User: The target is an N-acetyltransferase from Pseudomonadota, or possibly one domain of it: MQANRITLSAYDRDDVVATISIGLDSRSGLFVDALFSEELKSMRGPNRRVCEFTRLAIDEALRSKPVIAALFHTAYIHAHRIRGCTDLVVEVNPRHVKFYERMLGFHPFGSVREDPRVQAPATLLHLDLRHAEAQIAKYGGNLEHAARIRSLYPFFFSPREESGIELRLRAFD
The starting binder is a nanobody: QVQLQESGGGLVQAGGSLRLSCAASGNINLSDTAGWYRQAPGKEREFVAAIISSGITVYADSVKGRFTISRDNAKNTVYLQMNSLKPEDTAVYYCASRGPEYWGQGTQVTVSS

Modelled complex:
């Protein structure tokens, strides 16, 4: 049950400066099911392993493309490369949609809905993790492309760095 | 140059049908995730439909059962078949692809009562 959720934190010295949580789909479902269960039903087909990222928080003073990229890439390694997830979803306020689309390649997956828990609109976004894999292979660690590509992927770890991180994460898992 | 081109809009009476097309050129690949959006005058742009790389489709609640998104990968083209049109469907319809802000210029759909 609780083994299906992991929280990653980034530190500057002793301070937590960024967090992200990974939820793996299970019989208990995902947090996004509370508002988007119909959309997730269509995604849960054969050979699909859905995960969600939640609780992304980054200290405003340290919010930068490299920090966001490192946190997202580390969560991606766990969800996709280690746990074999195929589809990633996030639930965000519509004001953040352009960031996720432009920077990471997410796409809306359903209508905007009102979330009664916080009295604010929410939308579900989807990313095929093979897209992220291809972007990392092409651009990861290659800052020559950073200004031209206009995404976070040039700030991601290189494929060689990714492999090293994966090996370390598997050793502790 | 224009990398996404929507077409097929027009004036139609309520209950009628239209088929929108979105053709991509250059480096835009519609065999990935692609979608349709619409914007009525004075309103925010809203999601209509998407097709993801696996071929799974999703629709806005307001269009389910009336609209169908499809894709022809050989032509790098995405379609929106719109049936049982309502005056509320009046909007400029936009095609979008994943990646850096690739939007077309839009095609006007006007549904008269």
């Amino acid at each position: 049950m609780q083994a299906n959720r992991i929280t990653l934190s980034a530190y500057d010295r002793d301070d937590v400066v960024a967090t992200i949580s990974i939820g793996l789909d299970s019989r208990s479902g995902l947090f996004v099911d509370a508002l988007f269960s119909e959309e997730l039903k269509s995604m849960r087909g054969p050979n699909r392993r859905v995960c969600e990222f939640t609780r992304l928080a980054i200290d405003e003073a340290l919010r930068s493309k490299p920090v966001i990229a490192a946190l997202f890439h580390t969560a991606y390694i766990h969800a996709h490369r280690i746990r074999g997830c195929t589809d990633l979803v996030v639930e965000v306020n519509p004001r953040h949609v352009k960031f996720y689309e432009r920077m990471l390649g997410f796409h809306p997956f359903g209508s905007v809905r009102e979330d009664p828990r916080v009295q604010a609109p929410a939308t579900l976004l989807h990313l095929d993790l093979r897209h992220a894999e291809a972007q990392i292979a092409k651009y990861g660690g290659n800052l020559e492309h950073a200004a031209r590509i206009r995404s976070l992927y040039p700030f991601f770890f290189s494929p060689r760095e990714e492999s090293g991180i994966e090996l370390r994460l598997r050793a502790f898992d | 140059q224009v990398q996404l081109q929507e077409s097929g809009g027009g004036l139609v009476q309520a209950g009628g049908s239209l088929r929108l097309s979105c053709a991509a050129s250059g480096n835009i690949n519609l065999s990935d995730t692609a979608g349709w959006y619409r914007q009525a005058p004075g309103k925010e742009r809203e999601f209509v439909a998407a097709i993801i790389s696996s071929g799974i489709t999703v629709y806005a609640d307001s269009v389910k059962g009336r609209f169908t998104i499809s894709r022809d990968n050989a032509k790098n083209t995405v379609y929106l078949q719109m049936n049982s049109l309502k005056p509320e469907d009046t909007a400029v319809y936009y095609c979008a692809s994943r990646g850096p802000e690739y939007w077309g210029q839009g095609t006007q759909v006007t549904v008269s009562s």
How does it sit?

Expert: With each chain numbered sequentially, binder T33, Y37, F47, I52 and V58 cover the target's H107–G110 loop. Binder I56 rests against a target helix, CDR3's R98 reaches target H131, and framework D61 and K64 form salt bridges with target R113 and E38. All structures and binding effects here are computed, not measured.

User: Each trial is compared with the best design so far, the parent sequence. What about T to N at position 33, where CDR1 packs against target H107?

Expert: Predicted affinity falls sharply, and no reliable pose emerges. Threonine's branched shape may suit the histidine ring better than a more polar amide does.

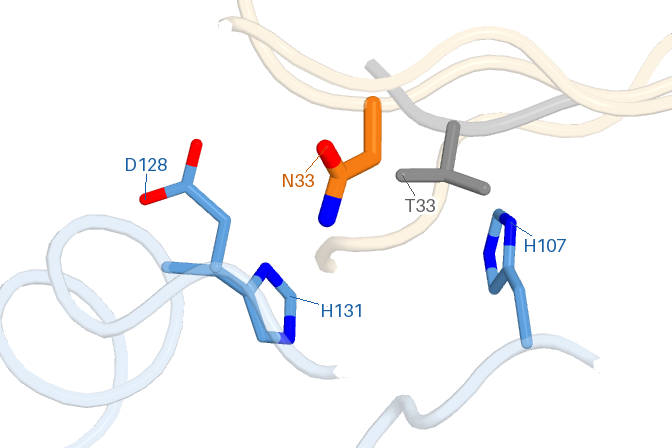
T to N at position 33 near target H107, with the old side chain gray, the new one orange and target residues blue. These views use one predicted model apiece and draw its polar contacts as dashes; the discussion ignores those that don't recur across predictions.

User: And I to Q at position 56, in CDR2? The isoleucine touches target S42, M43 and F109.

Expert: This is predicted to impair binding severely, leaving the placement uncertain. That largely greasy patch probably disfavors a polar side chain.

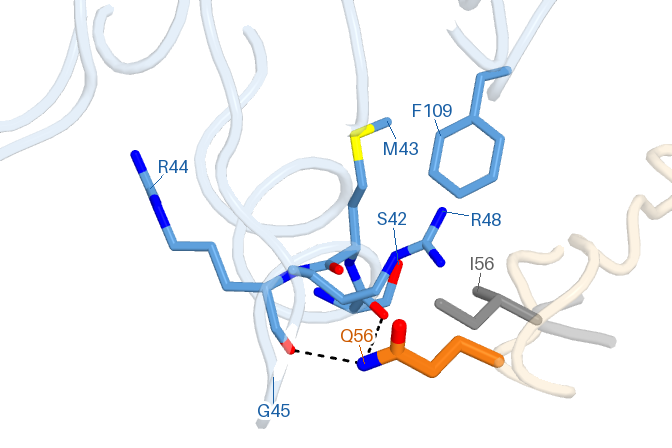
I to Q at position 56, beside target S42, M43 and F109.

User: Suppose we combine D to E at position 32, S to Q at 53 and I to V at 56. D32 grazes target H131, S53 hydrogen-bonds to target D128, and I56 covers that same patch.

Expert: Predicted affinity rises, making this the parent sequence. E32 stays peripheral, Q53 packs against D128 without the hydrogen bond, and V56 keeps S42 and F109. Valine may fit more comfortably, but this trial cannot apportion credit.

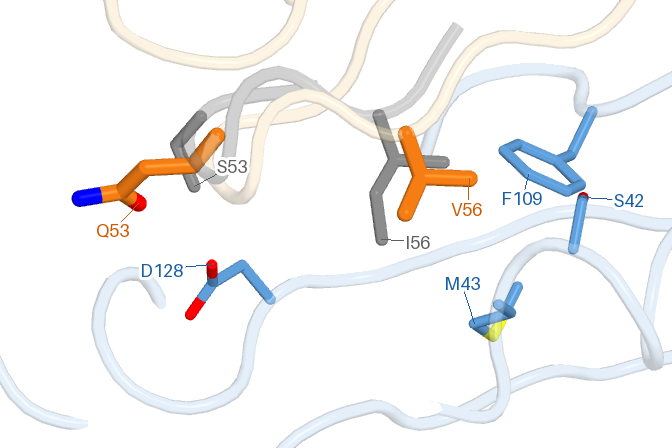
I to V at position 56 and S to Q at 53, with target S42, F109 and D128.

User: What about S to Q at position 54, V to S at 56 and G to R at 99? S54 and G99 only brush target R48 and E101, respectively, while V56 touches S42 and F109.

Expert: The set is computed to be unfavorable, and the pose shifts. Q54 hydrogen-bonds to target R44's backbone, and S56 loses F109. R99 pairs with target D128 but approaches R48 and R130, so repulsion may add to the lost packing.

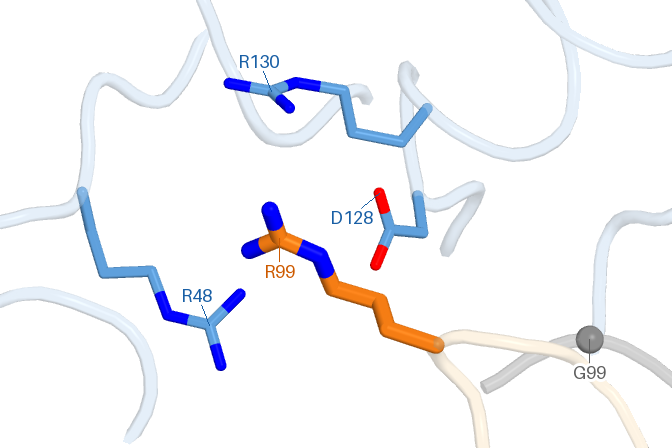
G to R at position 99 near target R48, D128 and R130, with the old binder laid onto the new pose.

User: Take Q to T at position 53, S to G at 54 and R to D at 98. Q53 lies against target D128, S54 skims R48, and R98 hydrogen-bonds to H131.

Expert: Predicted affinity falls steeply. With no dependable pose, contacts cannot identify the cause.

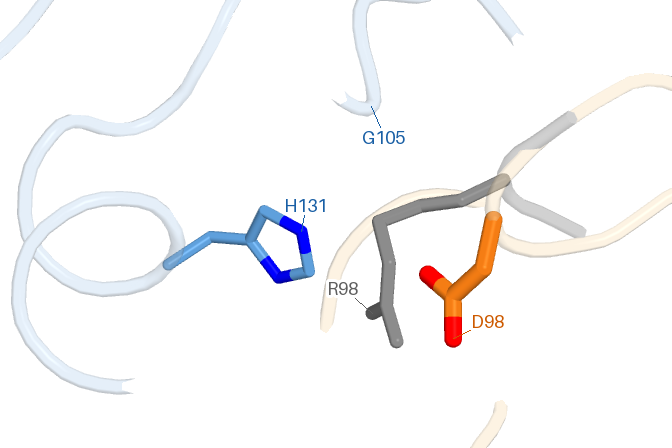
R to D at position 98 near target G105 and H131, with the variant laid onto the earlier pose.

User: How about S to A at position 54, next to target R48, with R to G at 98, against target H131?

Expert: The pair is computed to be highly unfavorable and yields no trustworthy complex. Glycine cannot replace arginine's contacts, which may matter, though alanine could contribute too.

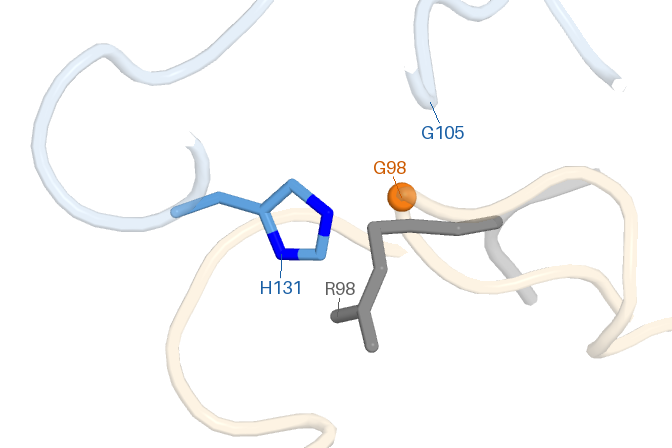
R to G at position 98, near target G105 and H131.

User: Does T to N at position 33 behave differently in this parent sequence? T33 still meets target H107.

Expert: Again it is predicted to impair binding greatly, with no settled pose. That supports a preference for threonine over asparagine here.

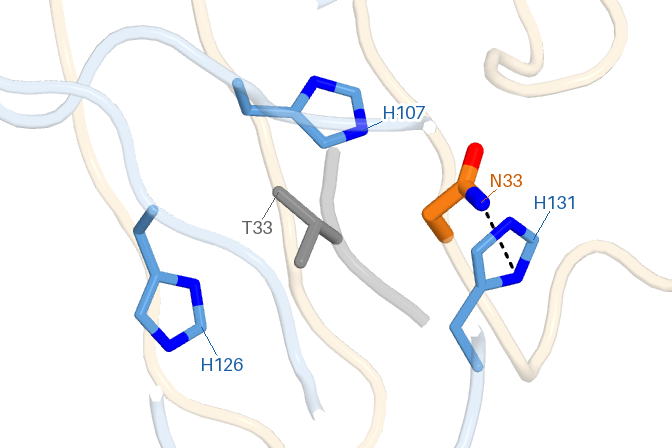
T to N at position 33, with target H107, H126 and H131.

User: And R to F at position 98 alone, where arginine packs on and hydrogen-bonds to target H131?

Expert: Predicted affinity falls a long way, and the binder cannot be placed reliably. Phenylalanine's ring offers no equivalent hydrogen bond, which this parent sequence may need.

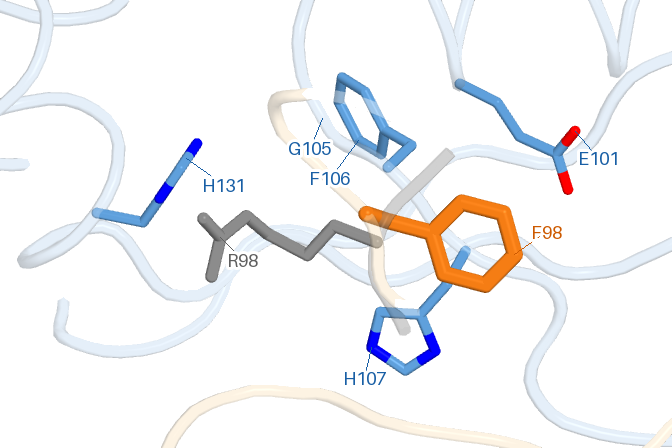
R to F at position 98, near target E101, H107 and H131.

User: What does V to A at position 58 do? The valine contacts target F109.

Expert: It is predicted to improve binding and is carried forward. A58 still touches F109, and binder F47 now does too. The smaller side chain probably lets the framework settle closer.

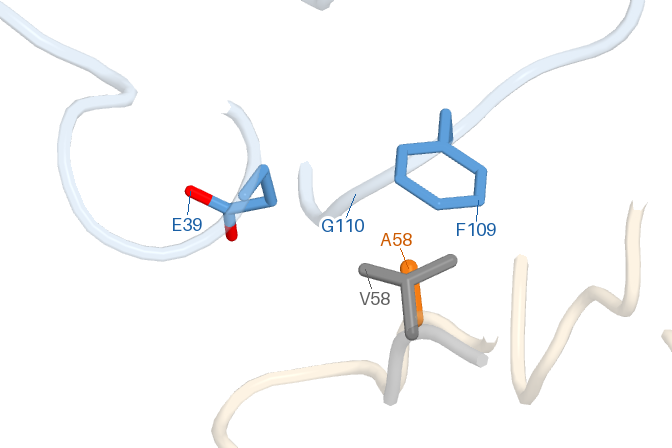
V to A at position 58, beside target F109 and G110.

User: Consider A to Y at position 34 with E to R at 101. Binder A34 hardly reaches target H107, and binder E101 grazes target R102.

Expert: Together they are computed to be strongly unfavorable, with no credible pose. Tyrosine might crowd the nanobody's fold, or arginine might repel R102.

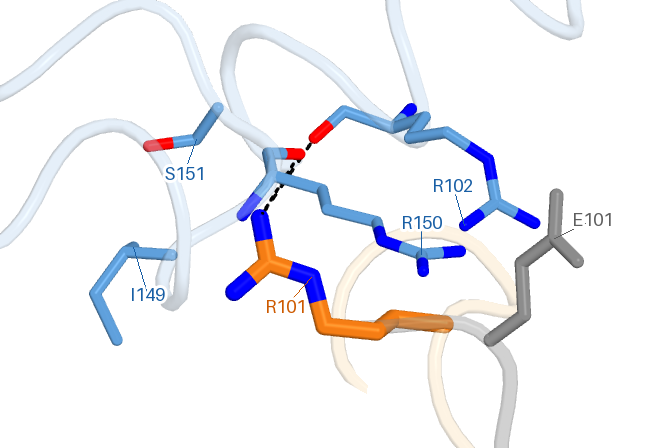
E to R at binder position 101, near target R102 and R150.

User: What about V to I at position 56, where valine touches target S42 and F109?

Expert: Predicted affinity falls. Isoleucine keeps S42 but trades F109 for M43, suggesting that its extra carbon fits less well.

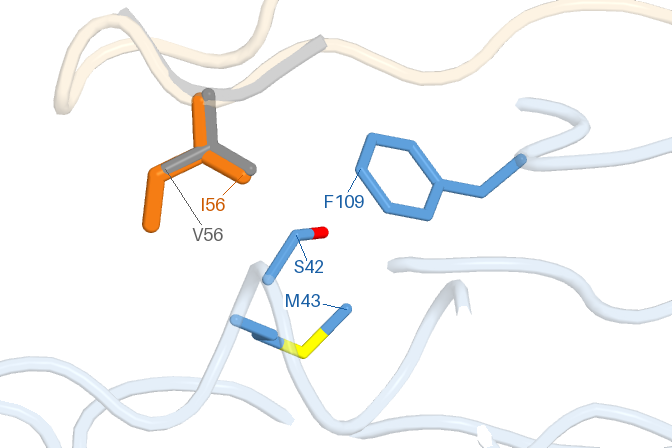
V to I at position 56, with target S42, M43 and F109.

User: And S to G at position 54 with R to D at 98? S54 brushes target R48, while R98 contacts G105 and hydrogen-bonds to H131.

Expert: Predicted affinity is essentially unchanged, so the parent sequence stays. D98 keeps the H131 hydrogen bond. Binder A50 gains target F109 as V56 loses it, Q53's backbone bonds to R48, and P100 touches R102. Position 98 apparently need not be positive here. Contacts don't explain why these mutations fared so differently in the earlier triple.

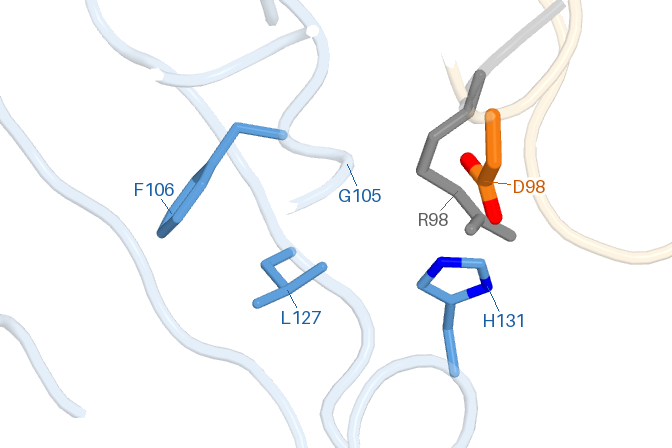
R to D at position 98, near target G105 and H131.

User: What happens with S to D at position 54? Serine makes only glancing contact with target R48.

Expert: This is computed to be favorable and joins the parent sequence. D54 forms a salt bridge with R48. The backbones of binder Q53 and T57 hydrogen-bond to target R48 and S42, and A50 replaces V56 against F109. The charge pair likely anchors CDR2.

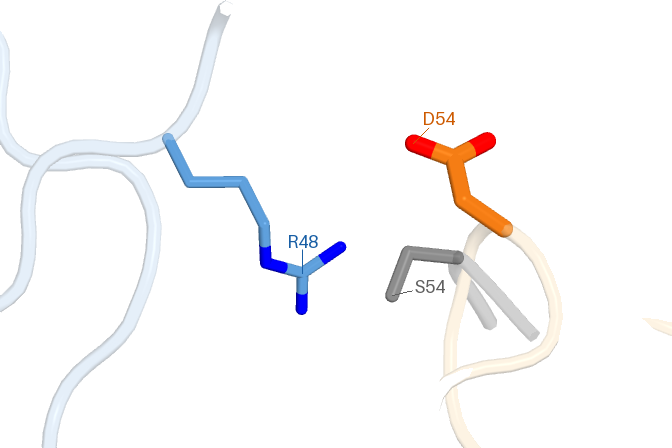
S to D at position 54, beside target R48.

User: How about E to N at position 32 with Q to T at 53? E32 has no lasting target contact, and Q53's backbone bonds to target R48.

Expert: Predicted affinity rises, and both are kept. N32 remains uninvolved, while T53 adds a side-chain hydrogen bond to R48. Binder R98 now pairs with target E101 and touches H107, which binder Y37 releases. The extra bond plausibly helps, though neither mutation is isolated.

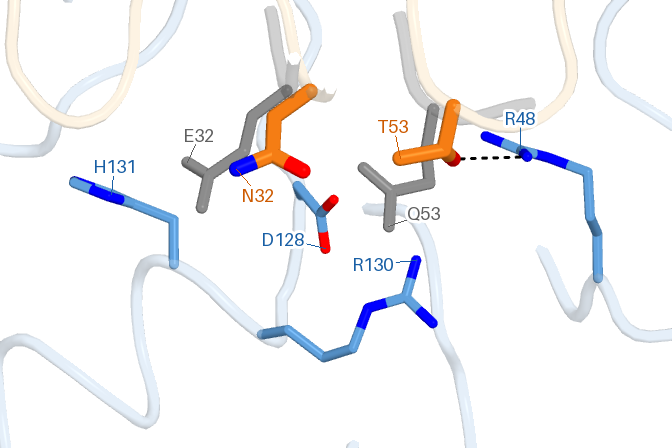
Q to T at position 53 and E to N at 32, with target R48, D128 and H131.

User: And D to S at position 54, where aspartate pairs with target R48?

Expert: That is predicted to impair binding heavily. The salt bridge disappears, along with both T53 hydrogen bonds and A50's contact with target F109. Aspartate seems to hold its neighbors in place.

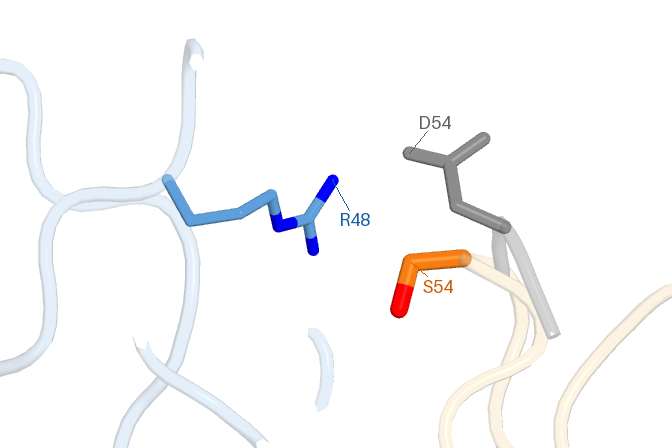
D to S at position 54, beside target R48.

User: Take T to R at position 33, I to F at 52 and G to S at 99. T33 meets target H107, I52 packs against F109 and H126, and G99 skims H131.

Expert: Predicted affinity falls drastically, and no pose is convincing. The bulkier residues at 33 and 52 may overcrowd the interface, but their effects cannot be separated.

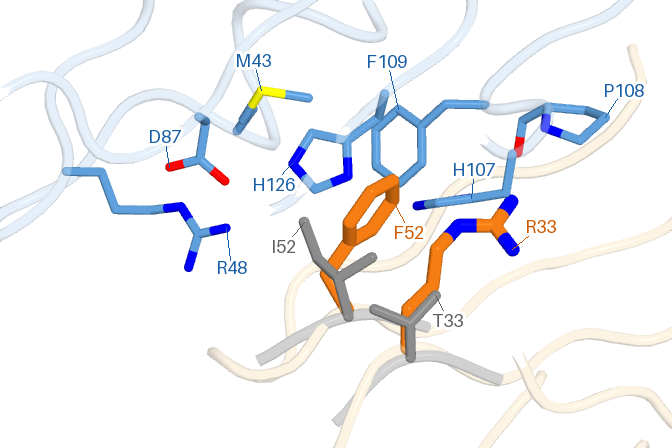
I to F at position 52 and T to R at 33 near target H107, F109 and H126, with the variant laid onto the earlier pose.

User: What about I to V at position 52, T to R at 57 and R to Y at 98? I52 touches target F109 and H126, T57's backbone bonds to S42, and R98 pairs with E101 beside H107.

Expert: The combination is computed to be unfavorable. V52 and R57 preserve their contacts, and Y98 packs against E101 and H107 without the salt bridge. That loss may contribute, as may binder D61's reduced packing on target S111.

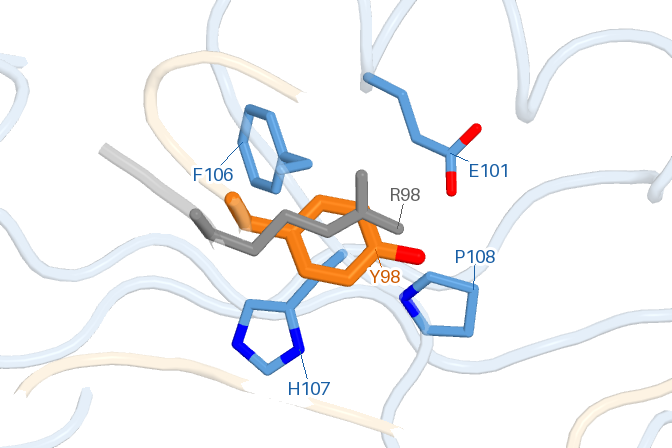
R to Y at position 98, near target E101 and H107.

User: Which design is best overall, and what does this target want?

Expert: The best carries N32, T53, D54, V56 and A58: QVQLQESGGGLVQAGGSLRLSCAASGNINLSNTAGWYRQAPGKEREFVAAIITDGVTAYADSVKGRFTISRDNAKNTVYLQMNSLKPEDTAVYYCASRGPEYWGQGTQVTVSS

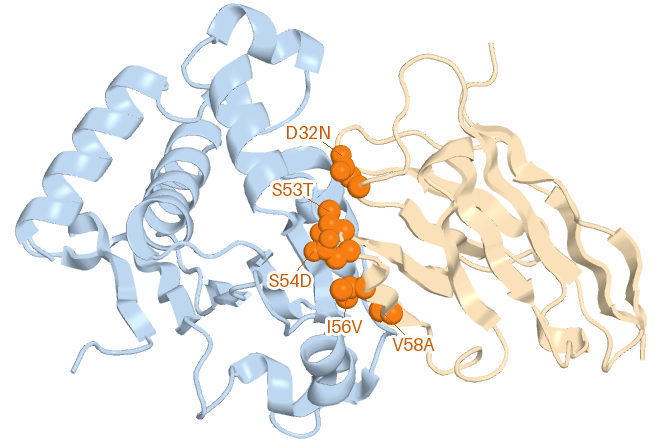
The final complex, with the target pale blue, the binder pale orange and side chains that differ from the start as orange spheres.

Its modelled interface is confident, and its predicted affinity is far above the starting design's.

The predictions favor a snug nonpolar surface around target F109, built from binder F47, A50, I52 and a small residue at 58. Valine suits position 56, and threonine suits 33, against target H107. Target R48 calls for aspartate at 54, supported by hydrogen bonds from T53. Position 98 appears to prefer a charged partner for target E101 or H131, arginine in the best design. Framework D61 and K64 retain their salt bridges, though no trial tests them.

The predictions argue against asparagine at 33, polar or larger residues at 56, phenylalanine at 98 and, in particular, giving up the negative charge at 54.